# Designing a minibinder against YcjD

The target is YcjD, an uncharacterized protein from Escherichia coli.

Target sequence: MIDKIKSNARDLRRNLTLQERKLWRYLRSRRFSDFKFRRQHPVGSYILDFACCSARVVVELDGGQHDLAVAYDSRRTSWLESQGWTVLRFWNNEIDCNEETVLENILQELNRRSPSP

Starting binder sequence: MRRLREAFAEVIDILFDELPRYDPSLSRETVRGWARRFSRIIREIRRRGRRDRLRKAREVKELLEEILRSAGPSMRERVAEALRRLEEAIREEQ

Backbone model:
Amino acid sequence: MIDKIKSNARDLRRNLTLQERKLWRYLRSRRFSDFKFRRQHPVGSYILDFACCSARVVVELDGGQHDLAVAYDSRRTSWLESQGWTVLRFWNNEIDCNEETVLENILQELNRRSPSP
Amino acid sequence: MRRLREAFAEVIDILFDELPRYDPSLSRETVRGWARRFSRIIREIRRRGRRDRLRKAREVKELLEEILRSAGPSMRERVAEALRRLEEAIREEQ
Repeated sequence: MIDKIKSNARDLRRNLTLQERKLWRYLRSRRFSDFKFRRQHPVGSYILDFACCSARVVVELDGGQHDLAVAYDSRRTSWLESQGWTVLRFWNNEIDCNEETVLENILQELNRRSPSP
Repeated sequence: MRRLREAFAEVIDILFDELPRYDPSLSRETVRGWARRFSRIIREIRRRGRRDRLRKAREVKELLEEILRSAGPSMRERVAEALRRLEEAIREEQ
């Protein structure tokens, strides 16, 4: 038994961090070597989870309730698209359960917008 | 939760539309800093359900209090009213 009587909030945040870490490892891997991603990249009034500036693709993980965030997310997506960004959003459990599909979708969009030489 | 949702919609309008447009006393960088802080609050998941909604609401209240201290005449009452509505929504949610 671990001395882990820590709150559910702390555990939940660590789980999201794990999925963010997992995705980040893939985005830095050989499979994505033609594309430079930045984490927590500011654009205008927004901060992007994982941004490839050259292709104008942002990848975002969605791990929580969004009932208070619906209007915010809609406004953010519309603004980013107006600036030429494509927003790819995946549920955290997609990273765990359907990771190959997630990675292929990201790679296909990157190649469509910024074909590598 | 309806009042919280409406209160948050007001704050979003203030941060992303009204302050940049109607308060010449505030620098663009200052307003962007507040907007980015709101973004972190709204997207962070620490708890679920009512406890998470209350945590977010209290953090947004602190942000609005800071904004109110800096807002110019054209936006001060608007921010104060949004703060009052948020406080009411917090009481209702508790």

All structures here, and all verdicts on whether binding improves, worsens or holds, are computed rather than measured.

## 1. M1T

Q: The binder's first residue, M1, rests against target D67. What does M1T do?

A: Predicted binding is weaker, so the starting design remains the current lead. T1 makes no lasting contact, and binder I12 and F16 lose their packing against target R75. Threonine may lack methionine's reach.

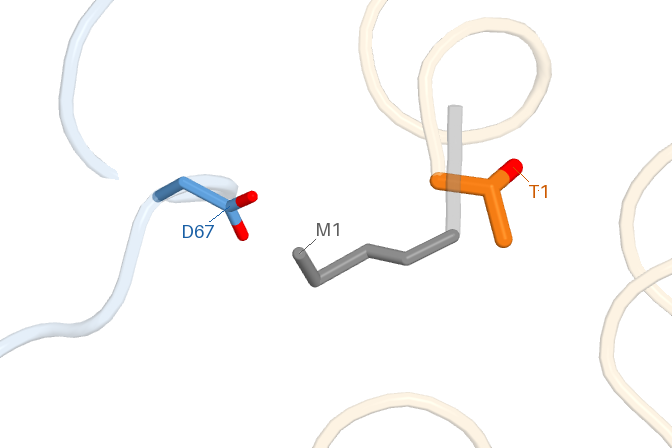
M1T beside target D67, with the old side chain gray, the new one orange and the target blue. Here and below, any dashes link polar atoms that lie close in one sampled model; the text counts only contacts that most of the models share.

## 2. W34Y, I42M and R50P

Q: In binder helix 2, I42 touches target L68, A69 and Y72, while binder W34 and loop residue R50 have no steady partners. How do W34Y, I42M and R50P fare together?

A: This mutant outperforms the start in silico and becomes the current lead. The binder shifts: its M42 lies against target A69 and Y72, its P50 meets target Q65, and its R43 packs against target Q40 and D49, giving up salt bridges to target E60 and D73. This mutant alone cannot show which substitution helps.

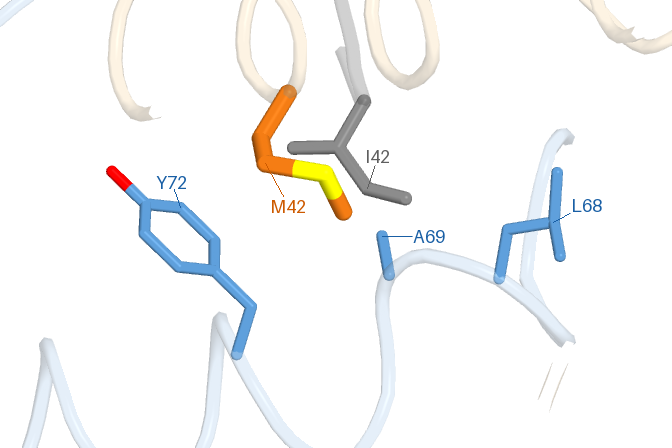
I42M with target L68, A69 and Y72.

## 3. D13Y, M42Y and R48E

Q: Binder D13, in helix 1, pairs with target R75; binder M42 touches target A69 and Y72; binder R48 grazes target N15. What follows from D13Y, M42Y and R48E?

A: Predicted binding is far weaker, and the current lead stays. The binder cannot be placed reliably. A lost salt bridge, an oversized ring or the charge reversal could each contribute.

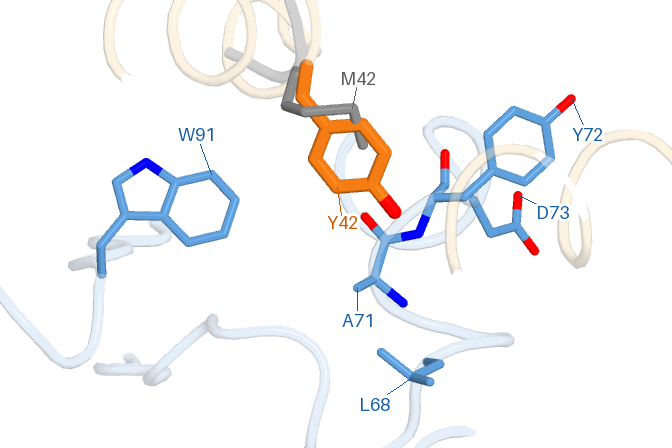
M42Y, with the old binder overlaid on the new pose, near target L68, A71, Y72, D73 and W91.

## 4. P20G, M42A and P50R

Q: Binder P20, in helix 1, has no steady contact, while binder M42 touches target A69 and Y72, and binder P50 meets target Q65. What about P20G, M42A and P50R?

A: Expected affinity is about unchanged, and the current lead is kept. A42 still touches target Y72, and R50 forms a salt bridge with target D67. Alanine seems tolerable, though the other substitutions may mask a cost.

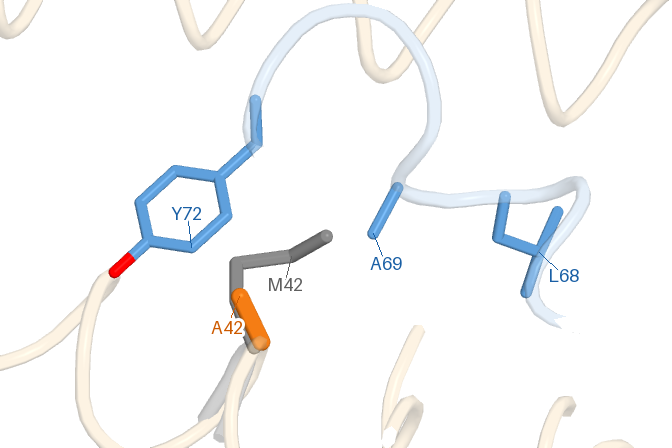
M42A with target L68, A69 and Y72.

## 5. R5E, I12A and E65R

Q: In binder helix 1, R5 touches target D67, and binder I12 lies against target A71, Y72 and R75. Binder E65, in helix 3, has no steady partner. How do R5E, I12A and E65R compare?

A: The mutant is inferior by the score and is dropped. E5 touches target L68, A12 only brushes target R75, and R65 remains unengaged. Lost hydrophobic packing or a negative charge near target D67 may be responsible.

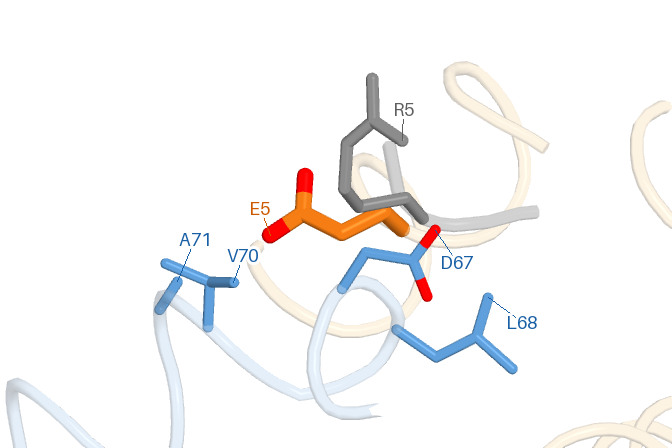
R5E with target D67, L68, V70 and A71.

## 6. R32L

Q: Binder R32, in helix 2, sits against target G44. What is the effect of R32L?

A: It is expected to enhance affinity and joins the current lead. L32 covers target G44 and S45. Further along, binder R46 trades a salt bridge with target D73 for packing against target E60 and a hydrogen bond to the target's L61 backbone. Compact leucine may settle on the G44 loop more readily than flexible, charged arginine.

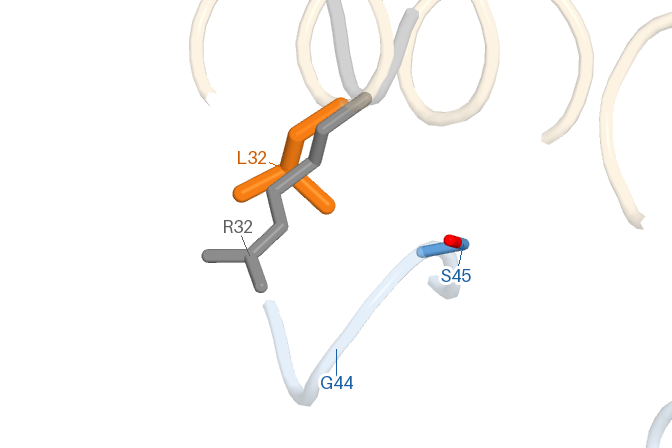
R32L with target G44 and S45.

## 7. M42I

Q: Binder M42 contacts target A69 and Y72. What happens when M42I alone restores the starting residue?

A: The mutant underperforms by a wide margin in silico, so methionine stays. I42 touches the same residues, but binder R46 loses its salt bridge to target D49, its packing against target E60 and its bond to the target's L61 backbone. Isoleucine branches at the β-carbon, next to the backbone, which may change how helix 2 seats.

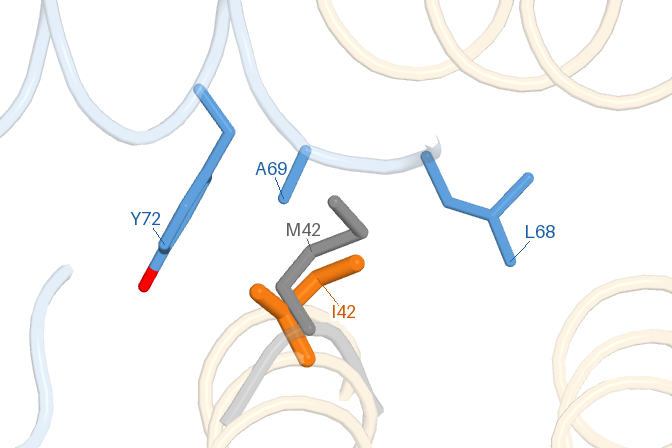
M42I with target L68, A69 and Y72.

## 8. R46N

Q: Binder R46, in helix 2, forms salt bridges with target D49 and E60, touches target D62 and H66, and hydrogen-bonds to the target backbone at L61 and G63. How does R46N fare?

A: Predicted binding is much weaker, and R46 is retained. No dependable arrangement emerges. Short, neutral asparagine probably cannot replace arginine in this acidic patch.

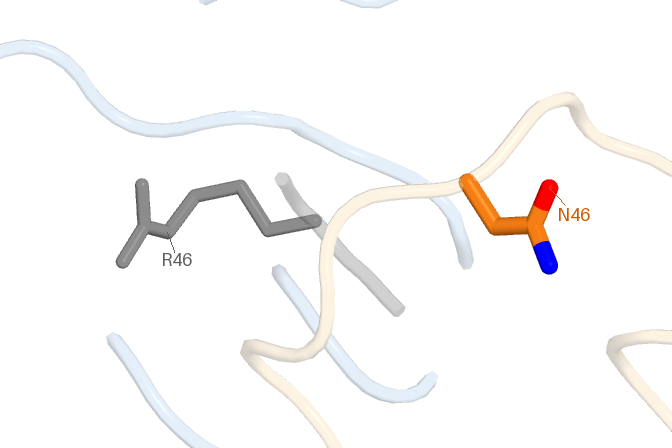
R46N, with the old binder overlaid on the new pose and no target residue near enough to draw.

## 9. S39V

Q: Binder S39, in helix 2, hydrogen-bonds to target Y72 and the target's S45 backbone, and touches target Y46. What does S39V bring?

A: It is expected to reduce affinity sharply and is discarded. The binder's placement becomes uncertain. Valine removes the hydroxyl and adds bulk where a small polar group apparently fits.

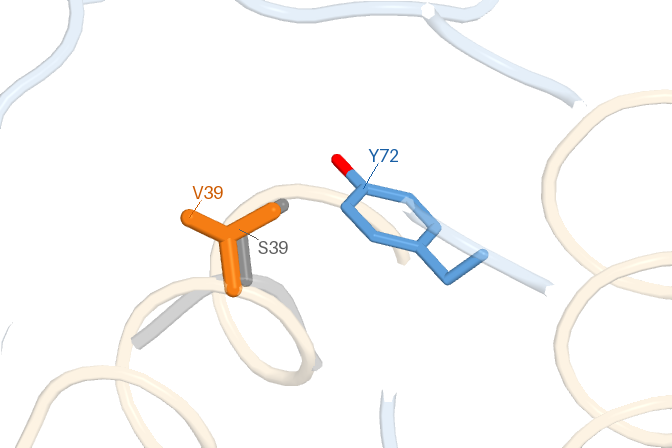
S39V near target Y72, with the old binder overlaid on the new pose.

## 10. I45Q

Q: Binder I45, in helix 2, only skims target H66 and L68. How does I45Q compare?

A: It underperforms in silico, leaving the current lead in place. Q45 lightly brushes target Q65, L68 and A69, while binder M1, M42 and R43 lose packing against target L68, A69 and Q40, respectively. The faint contacts at position 45 do not themselves explain the result.

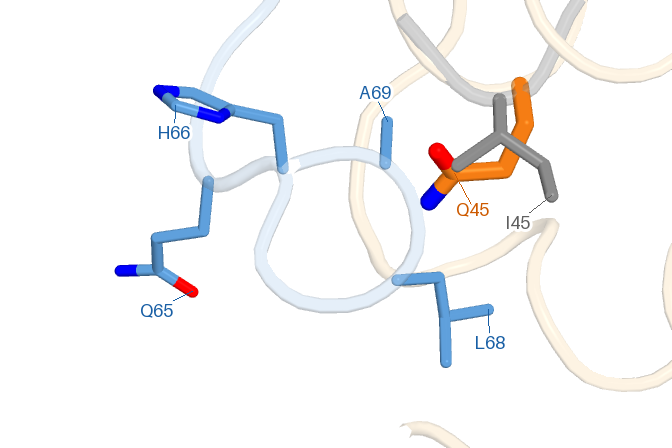
I45Q with target Q65, H66, L68 and A69.

## 11. A35Y

Q: Binder A35, in helix 2, lies against target S45. What comes of A35Y?

A: By the score the mutant is far inferior, so alanine stays. Modelling finds no convincing complex. The helix probably passes too close to the target here to admit an aromatic ring.

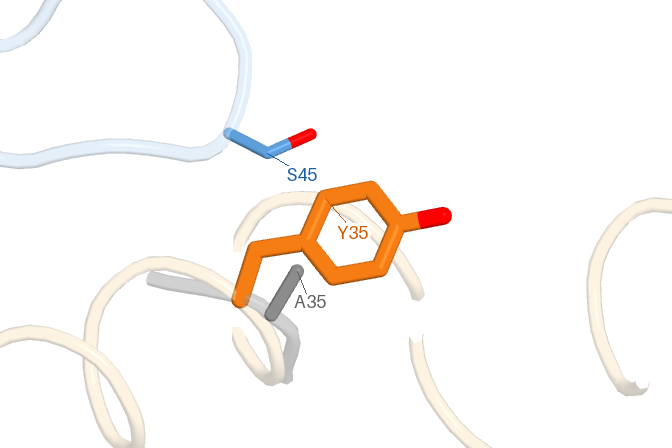
A35Y with target S45.

## 12. D17W, R43L and R48E

Q: Binder D17 grazes target R75, and binder R48 skims target R14, N15 and T17. Binder R43 touches target Q40 and I47 and pairs with target D49. What do D17W, R43L and R48E do?

A: Together they are expected to reduce affinity greatly, and none is kept. The binding geometry is unresolved. Making helix 2 less positive may suit the acidic surface poorly, but the added tryptophan could also matter.

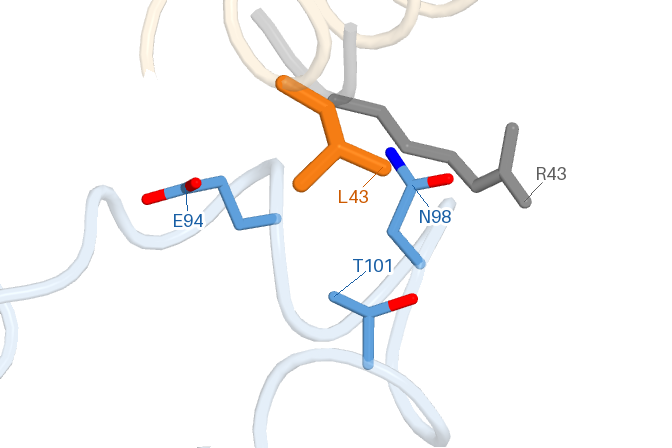
R43L, with the old binder overlaid on the new pose, near target E94, N98 and T101.

## 13. F16E

Q: Binder F16, in helix 1, nestles among target S45, Y46, Y72 and R75. How does F16E perform?

A: Predicted binding is weaker, and F16 remains. E16 touches and hydrogen-bonds to target Y46 and forms a salt bridge with target R75, but no longer packs against target S45 or Y72. The new polar bonds apparently do not repay the loss of aromatic packing.

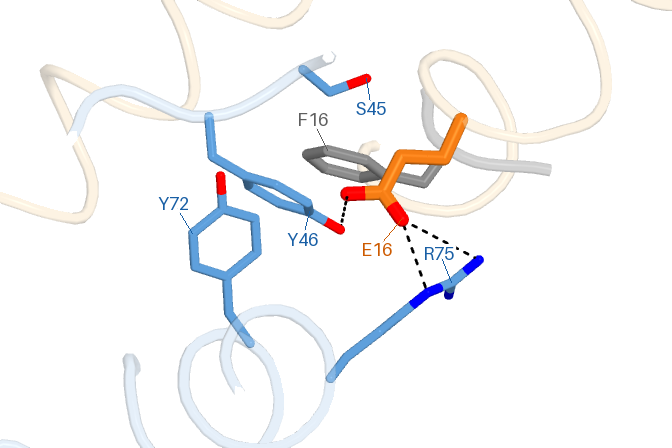
F16E with target S45, Y46, Y72 and R75.

## 14. I12A, L32R and M42V

Q: Binder I12 touches target Y72 and R75, binder L32 covers target G44 and S45, and binder M42 meets target A69 and Y72. What results from I12A, L32R and M42V?

A: The mutant underperforms severely in silico and is set aside. Its contacts cannot be assigned reliably. It trims hydrophobic surface, undoes R32L and puts a β-branched residue at position 42, any of which may contribute.

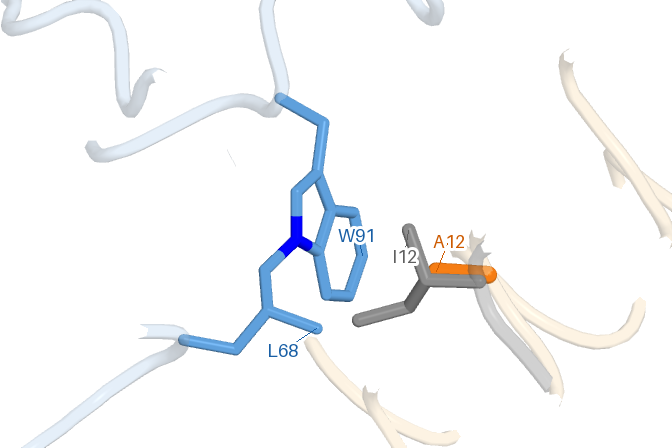
I12A, with the old binder overlaid on the new pose, near target L68 and W91.

## 15. I12V

Q: Binder I12 leans on target Y72 and R75. What does I12V change?

A: Predicted binding is slightly stronger, making this the current lead. V12 keeps target Y72 but not R75, and binder R47 gains a backbone-to-backbone hydrogen bond with target G63. A somewhat smaller hydrophobic group may let the binder settle, though the margin is small.

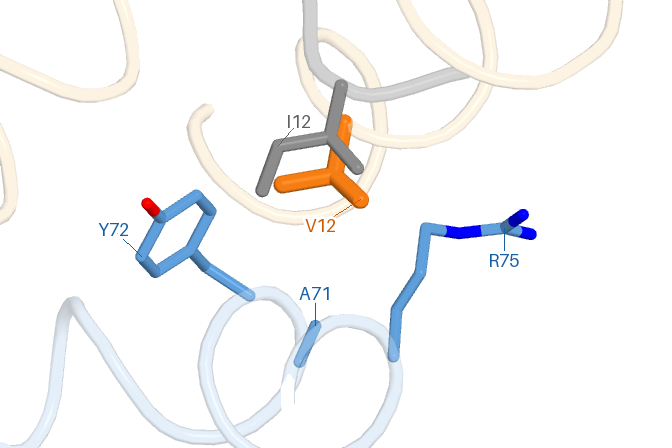
I12V with target A71, Y72 and R75.

## 16. L68A

Q: The binder's own L68, in helix 3, has no persistent contact with the target. What is the effect of L68A?

A: The mutant is roughly level by the score and is not adopted. Binder A68 also stays off the interface, which probably explains the tie, although binder R53 gains a salt bridge with target D67.

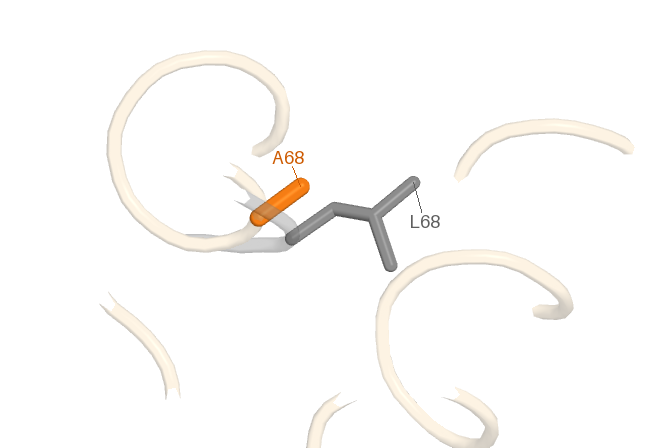
Binder L68A, with no target residue near enough to draw.

## 17. R47E

Q: Binder R47, in helix 2, forms a salt bridge with target E20 and hydrogen-bonds to the target backbone at N15 and G63. How does R47E fare?

A: It is expected to reduce affinity, so arginine stays. E47 loses those bonds and sits near target E20 and D49, where like charges probably repel.

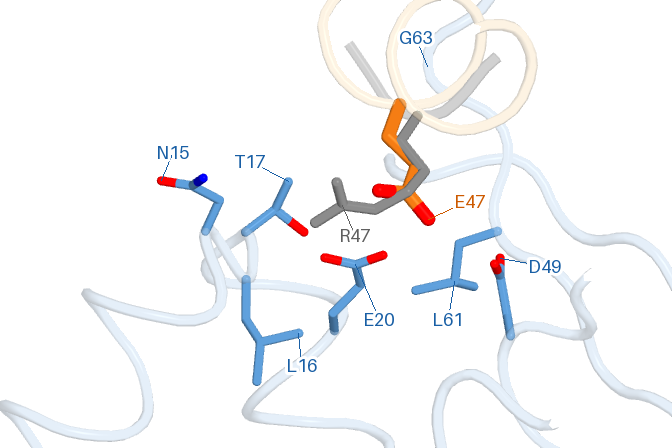
R47E with target residues including N15, E20, D49 and G63.

## What the predictions favor

The best design carries I12V, R32L, W34Y, I42M and R50P. Its interface is modelled with confidence, and its predicted binding is far stronger than the start's.

Final binder sequence: MRRLREAFAEVVDILFDELPRYDPSLSRETVLGYARRFSRIMREIRRRGPRDRLRKAREVKELLEEILRSAGPSMRERVAEALRRLEEAIREEQ

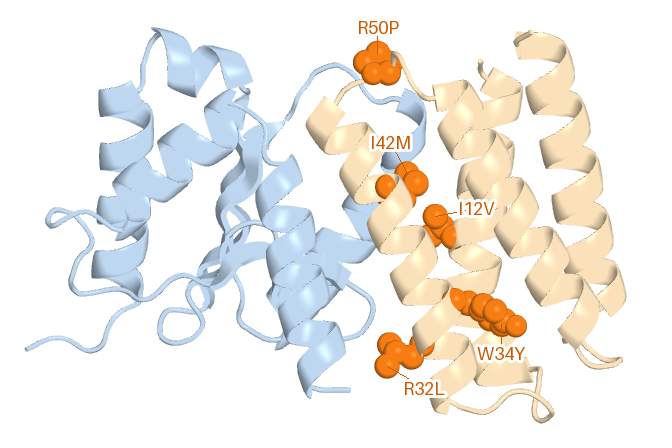
The final complex, with the target pale blue, the binder pale orange and side chains that differ from the start as orange spheres.

The predictions favor hydrophobic packing around target Y72, from an aromatic ring at binder position 16, valine (narrowly over isoleucine) at 12 and methionine at 42. Beside target G44 and S45, they favor leucine at binder position 32, a small residue at 35 and a hydrogen-bonding serine at 39. Binder M1, L4 and F8 cover target L68.

They also favor long, positive side chains on helix 2, where binder R43, R46 and R47 pair with the target's acidic E20, D49, E60 and D62. Single substitutions support R46 and R47, whereas R43 is changed only in combination.

The binder substitutions to avoid, by these predictions, are β-branched residues at 42, added bulk at 35 or 39, a short neutral residue at 46, negative charge at 16 or 47, and the polar replacements M1T and I45Q.